Biochemist: The target is an alpha/beta hydrolase from Lactobacillus mulieris, possibly just one domain, and the binder is a 94-residue minibinder.

Target: MKIYIYLHGGPFFILENLNDDPFTQYFNKMLKNVFIINYPVVKRRGGVIDFQYVYQEIERLKIEKTNYELYLIGESYGGYLASLFSKYNLVEKIICISGFVSIKY

Starting binder: HDDDDDEIVVRFAIEVISRGELTILVISVELNGKKVLELSFAQKSPFTEEAIERMRSVLKKFINEVEPNDLSPEQLEEALLKLLQSILEVILEN

The predicted pose of the binder on its target:
């Protein structure tokens, strides 16, 4: 069984309501077992505070969901954060997403 | 200029790029010369030939089944969201 951990890109402030992020809405509609980490978006010093927040959340999830494979997905800055986990054995797979989907054309 | 868009050109492209330890899959879709979707997916493992062929099939199906001029803006939005879901399923299952 899989859990998809999603790290949002913009906005650059912590989201008070995760439903305000369009990519978060798409992932919630499309995937089962999505776990969205609302990290604080403190980008200074290479995002070390954001990384530490995400690290703690992933470790907690591993303890609570021992029979799940964890996939880490990040978009834009969230993709950068996800890439920082490549040297750790916390998750099964890391995918970094960049780009756009234009709903208006 | 002809603003009557009775003929819609729908195109897609798939590109695989190696950059350091990363393999990057780039996917784009255009409707009438305008990019409506452009996504890159970066990972350390390669994308398998099976995944690339599944991606090509997903994109070809979208092109063959979607008639943008016959869809309301809301229906086109839904079609693009379903395409995004199919793309992500291929990527996440690779």
């Amino acid at each position: 069984m899989k859990i998809y951990i999603y790290l949002h890109g913009g906005p650059f402030f912590i989201l008070e309501n995760l439903n305000d992020d369009p990519f978060t809405q798409y992932f919630n509609k499309m995937l089962k077992n999505v776990f969205i980490i609302n990290y604080p978006v403190v980008k200074r010093r290479g995002g070390v505070i954001d990384f530490q927040y995400v690290y703690q959340e992933i470790e907690r999830l591993k303890i609570e969901k021992t029979n799940y494979e964890l996939y880490l997905i990040g978009e834009s800055y969230g993709g950068y954060l996800a890439s920082l986990f490549s040297k750790y054995n916390l998750v099964e797979k890391i995918i970094c997403i960049s780009g756009f989907v234009s709903i208006k054309y | 200029h002809d603003d009557d868009d009775d003929e819609i050109v729908v195109r897609f492209a798939i590109e695989v790029i190696s950059r350091g330890e990363l393999t990057i899959l780039v996917i784009s879709v255009e409707l009438n010369g305008k990019k409506v979707l452009e996504l890159s997916f970066a990972q350390k493992s390669p994308f398998t030939e099976e995944a690339i062929e599944r991606m090509r099939s997903v994109l070809k199906k979208f092109i063959n089944e979607v008639e943008p001029n016959d869809l309301s803006p809301e229906q086109l939005e839904e079609a693009l969201l379903k395409l995004l879901q199919s793309i992500l399923e291929v990527i996440l299952e690779n």

Where is the site?

Structural biologist: The binder's third strand pairs with the target backbone around C96 to S102, while its second helix lies against target residues including Y26, F27 and M30. Every structure and outcome here is computed, not measured.

Biochemist: What does the first step, S40I/F41Y, do?

Structural biologist: Binder S40 hydrogen-bonds to target S98, and F41 packs against target I97. Predicted affinity falls sharply. No reliable pose emerges, and neither substitution can be blamed separately.

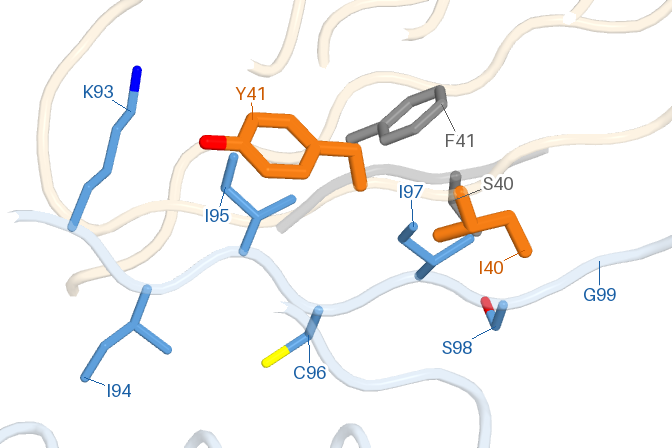
S40I/F41Y overlaid on the earlier pose near C96, I97 and S98, with old side chains gray, new ones orange and target residues blue. In every panel, a dashed line is a polar contact in that particular model; some don't hold up in repeat predictions, and the text doesn't count them.

Biochemist: And E77W, in the second helix?

Structural biologist: The glutamate rests against target I103. Tryptophan is predicted to bind worse. The binder's placement becomes uncertain; perhaps the bulky ring fits poorly here.

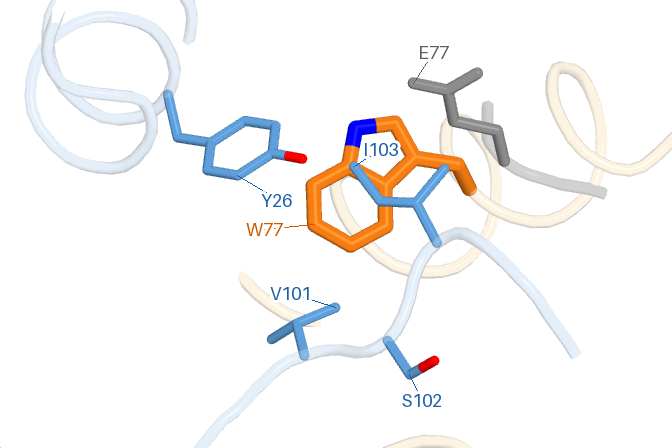
E77W overlaid on the earlier pose near target V101 and I103.

Biochemist: What about L92V?

Structural biologist: The leucine touches target Y4, L31 and I73. The substitution is expected to hurt. The pose shifts, and valine meets target Y4 and Y71 while its backbone bonds to K2. Losing the deeper hydrophobic contacts may be the cost.

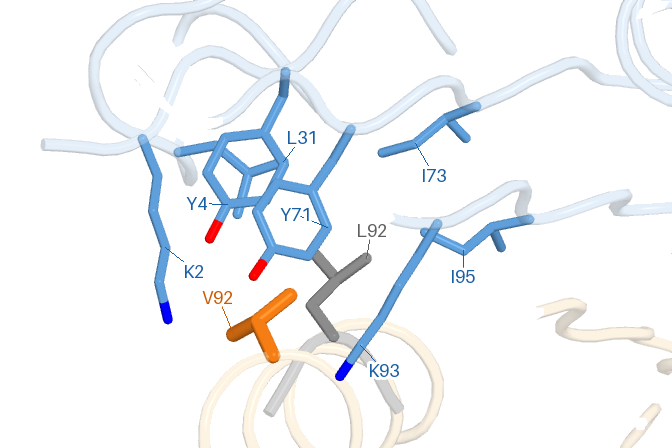
L92V with target K2, Y4, L31, Y71 and I73.

Biochemist: How does A42M/L92A fare?

Structural biologist: Binder A42 pairs through its backbone with target C96, and L92 has those same hydrophobic contacts. The modelled interaction gets much stronger, and this becomes the working design. The strand changes register: M42 pairs with target I94 and packs against S83 and I94, while A92 touches target K2 and forms a backbone hydrogen bond to it. Methionine's reach and alanine's compactness may suit this new pose, but their contributions are not separated.

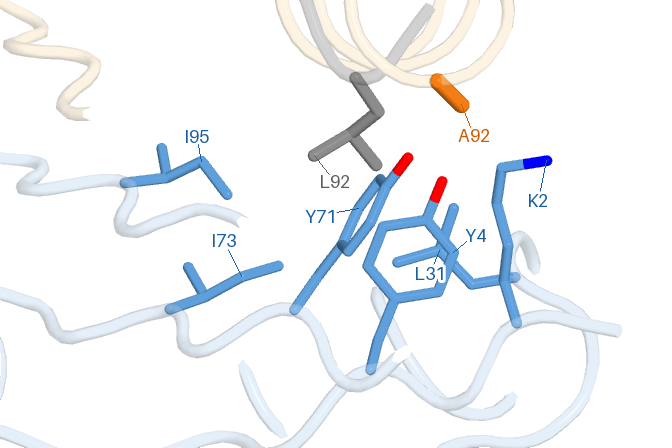
L92A, from A42M/L92A, with target K2, Y4 and Y71.

Biochemist: From there, what does E78N/A92K do?

Structural biologist: Binder E78 has no consistent target partner, and A92 sits against target K2. The pair is predicted to weaken binding. N78 finds no partner either, K92 keeps the backbone bond and reaches target Y4, and binder V36 loses target V101. A positive charge near K2 could be unfavorable, though E78N may also contribute.

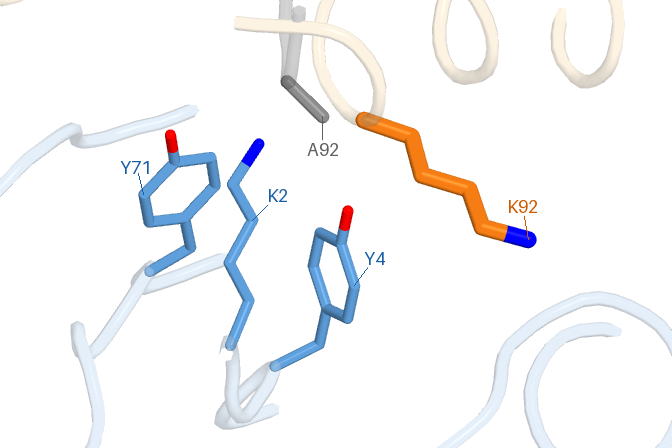
A92K, from E78N/A92K, with target K2, Y4 and Y71.

Biochemist: And Q43D/Q85V?

Structural biologist: Binder Q43 hydrogen-bonds to target K93, and Q85 lies against target M30. This variant is predicted to bind far worse. D43 forms a salt bridge with K93, but V85 only grazes M30, and binder A92 loses its bond to target K2. The new charge pairing may not make up for those losses.

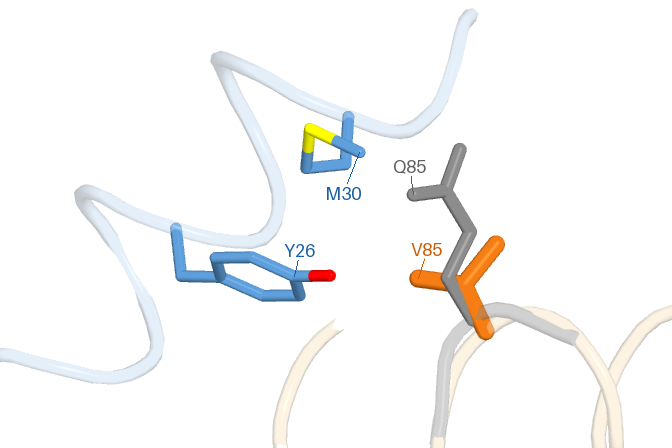
Q85V, from Q43D/Q85V, with target Y26 and M30.

Biochemist: What happens with N94H, at the binder's end?

Structural biologist: The asparagine just brushes target K93. Predicted affinity stays about level. Histidine makes equally little contact, suggesting a peripheral position.

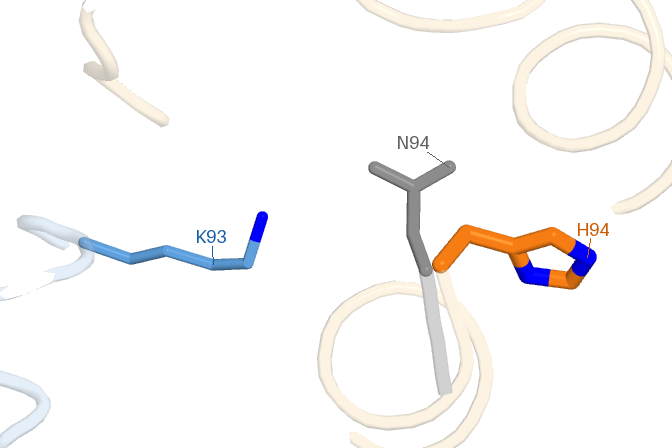
N94H beside target K93.

Biochemist: And V36Q, on the pairing strand?

Structural biologist: The valine packs against target V101 and pairs with its backbone. The modelled interaction is essentially unchanged. Glutamine keeps both contacts, which probably explains the tolerance.

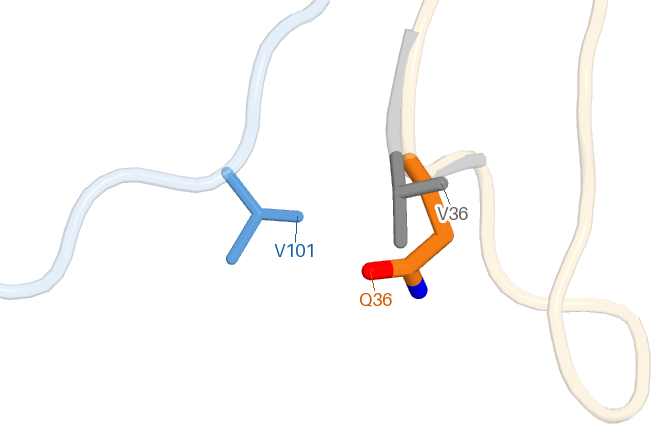
V36Q beside target V101.

Biochemist: What about reversing a charge with E38R?

Structural biologist: Binder E38 pairs with the backbone of target S98 and G99 and makes further hydrogen bonds to S98. The reversal is expected neither to help nor to hurt. Arginine keeps only the backbone pairing with S98, so the other bonds seem dispensable.

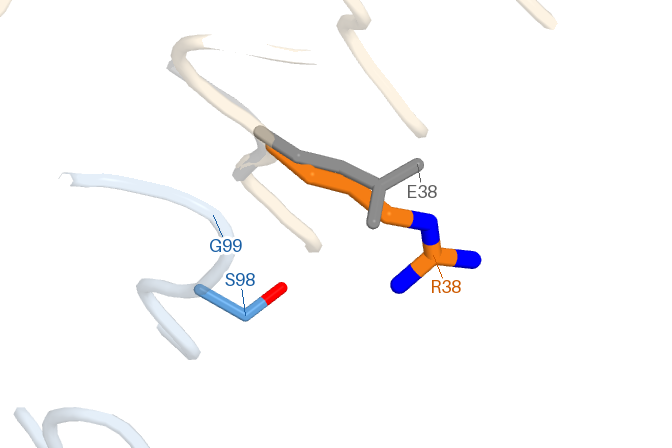
E38R with target S98 and G99.

Biochemist: How does Q85M do?

Structural biologist: The glutamine leans on target M30. Methionine is predicted to bind about as well. It also reaches target Y26 and L31, and the contacts do not explain why that brings no gain.

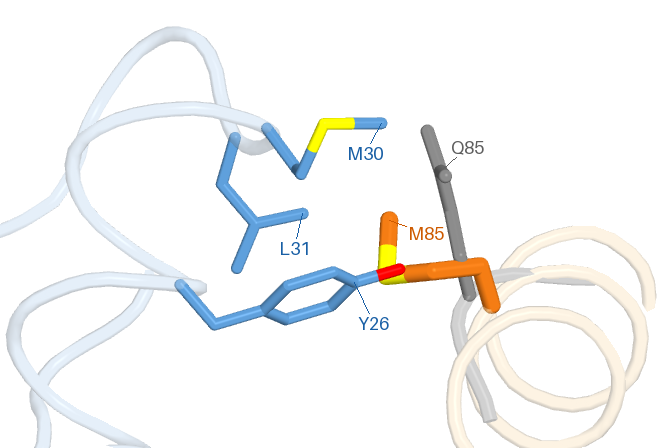
Q85M with target Y26, M30 and L31.

Biochemist: And L81F/A92L?

Structural biologist: Binder L81 packs against target Y26 and F100, with a backbone bond to Y26, and A92 meets target K2. Predicted affinity falls. F81 adds target F23, while L92 keeps its backbone bond but packs against target Y4 and Y71 instead. Either larger side chain might strain the fit.

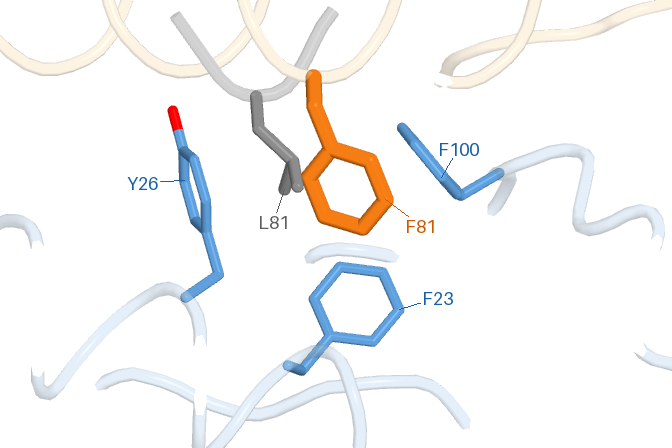
L81F, from L81F/A92L, with target F23, Y26 and F100.

Biochemist: What does L37Y/K82W do?

Structural biologist: Binder L37 sits against target F100, and K82 scarcely reaches target Y26. Together they are expected to hurt badly. No dependable pose remains. Crowding by an aromatic ring is plausible, but either substitution could be responsible.

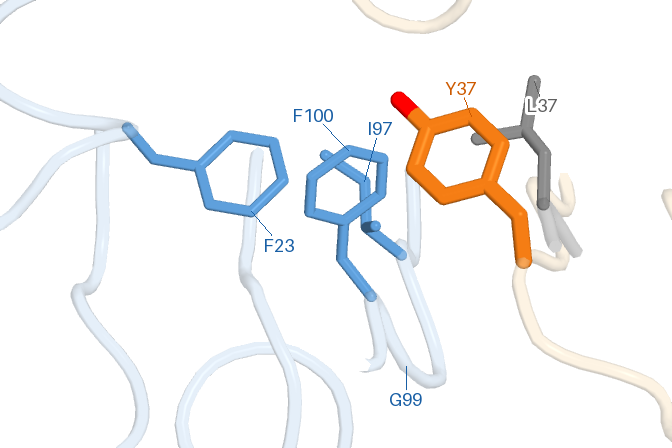
L37Y, from L37Y/K82W, overlaid on the earlier pose near target F23, I97 and F100.

Biochemist: What about F41N?

Structural biologist: In this register the phenylalanine packs against target I95. Predicted binding holds roughly steady. Asparagine still touches I95, and binder L39 and L84 pick up target I95 and I97, possibly compensating for the missing ring.

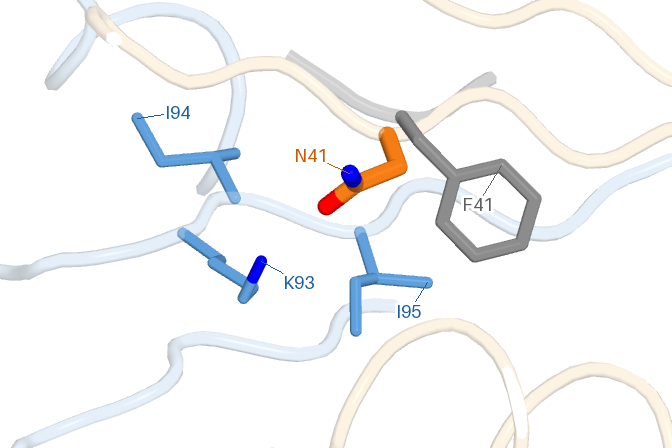
F41N with target K93, I94 and I95.

Biochemist: And S40I on its own?

Structural biologist: Binder S40 now pairs with the backbone of target C96. Isoleucine is predicted to strengthen binding, and joins the working design. The pairing persists and binder L84 gains target I97, although contacts with target G99 and V101 are lost. Beta-branched side chains favor strands, so isoleucine may steady this one. Its earlier appearance involved F41Y and a design in a different register.

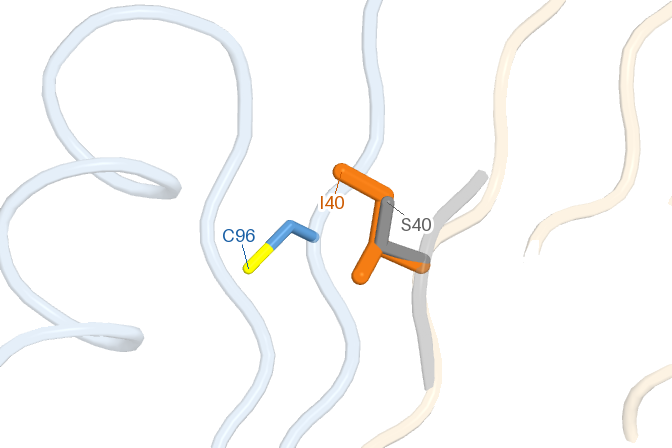
S40I beside target C96.

Biochemist: What does I40A do from there?

Structural biologist: The isoleucine's contact is that backbone pairing with target C96. The modelled interaction gets weaker. Alanine keeps the pairing, and the G99 and V101 contacts return, but binder L84 loses target I97. This fits the idea that a good strand former matters here.

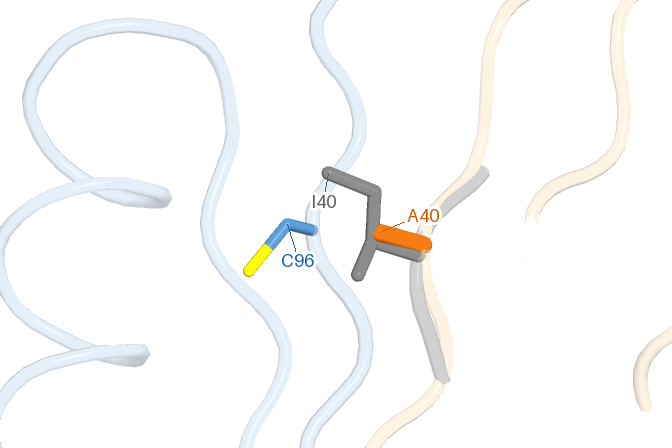
I40A beside target C96.

Biochemist: And Q85M with I40 in place?

Structural biologist: Binder Q85 still rests on target M30. Predicted affinity again barely moves. Methionine adds target Y26 and L31 as before, so broader packing here seems to offer little.

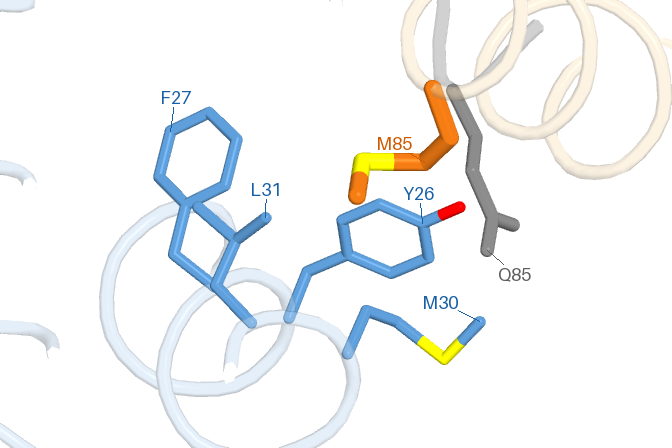
Q85M with target Y26, F27, M30 and L31.

Biochemist: How about E38H?

Structural biologist: The glutamate has backbone pairing and another hydrogen bond with target S98. Histidine is predicted to bind about equally well. It keeps these and adds pairing with target G99, while binder L84 loses target I97. As with arginine, the backbone seems to matter more than the charge.

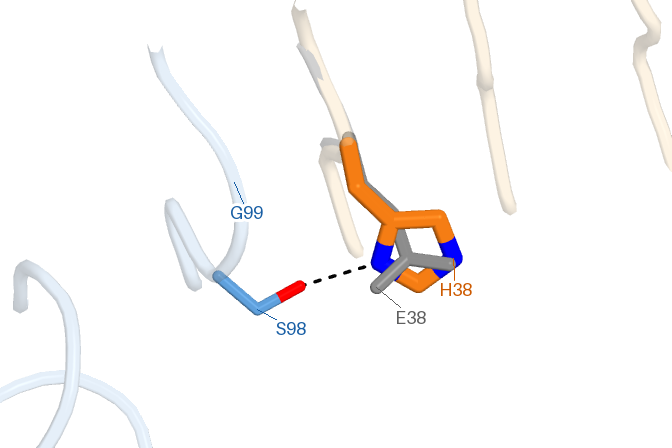
E38H with target S98 and G99.

Biochemist: And L80K?

Structural biologist: The leucine packs against target F100 and I103. Predicted affinity rises, and the substitution is kept. Lysine still touches F100 and hydrogen-bonds to the backbone of target G99, while binder E77 gains packing and a hydrogen bond at target V101. Lysine's hydrocarbon stem probably preserves some packing while its amine satisfies a backbone carbonyl.

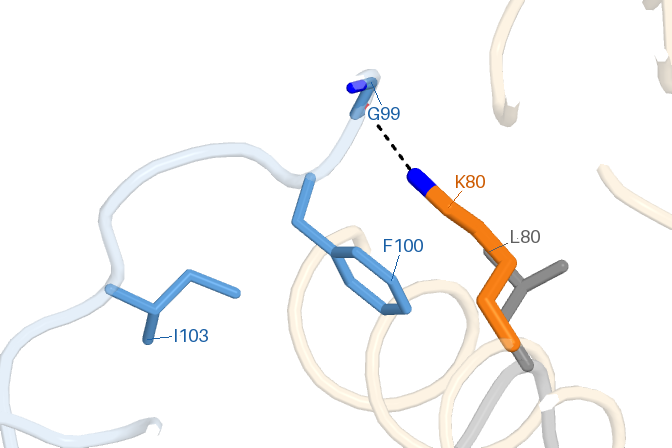
L80K with target G99, F100 and I103.

Biochemist: Which design comes out best overall?

Structural biologist: The one carrying S40I/A42M/L80K/L92A, which has a confidently modelled interface and is predicted to bind far better than the start.

Final binder: HDDDDDEIVVRFAIEVISRGELTILVISVELNGKKVLELIFMQKSPFTEEAIERMRSVLKKFINEVEPNDLSPEQLEEAKLKLLQSILEVIAEN

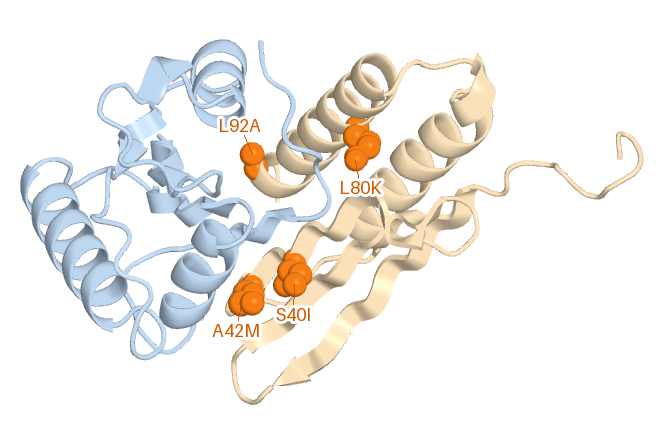
The final complex, with the target pale blue, the binder pale orange and side chains differing from the start as orange spheres.

Biochemist: So what does this target want from a binder?

Structural biologist: The predictions favor a strand whose positions 38, 40 and 42 pair with target S98, C96 and I94, with beta-branched isoleucine at 40. They favor methionine at 42 together with small alanine at 92, beside target K2. Binder L37, L39, L81, L84 and L88 supply hydrophobic packing across target F23, Y26, F27, I95, I97 and F100. At the loop, they favor long polar side chains, E77 and K80, that both pack and bond to the target backbone.

Binder positions 36, 38, 41 and 94 tolerate the single substitutions tried, and 85 takes glutamine or methionine. The predictions argue against tryptophan at 77 and alanine at 40. Less certainly, since the substitutions come in pairs, they disfavor L37Y/K82W, Q43D/Q85V and larger residues at 92 once M42 is present. Extra contacts alone are no guarantee of better predicted binding.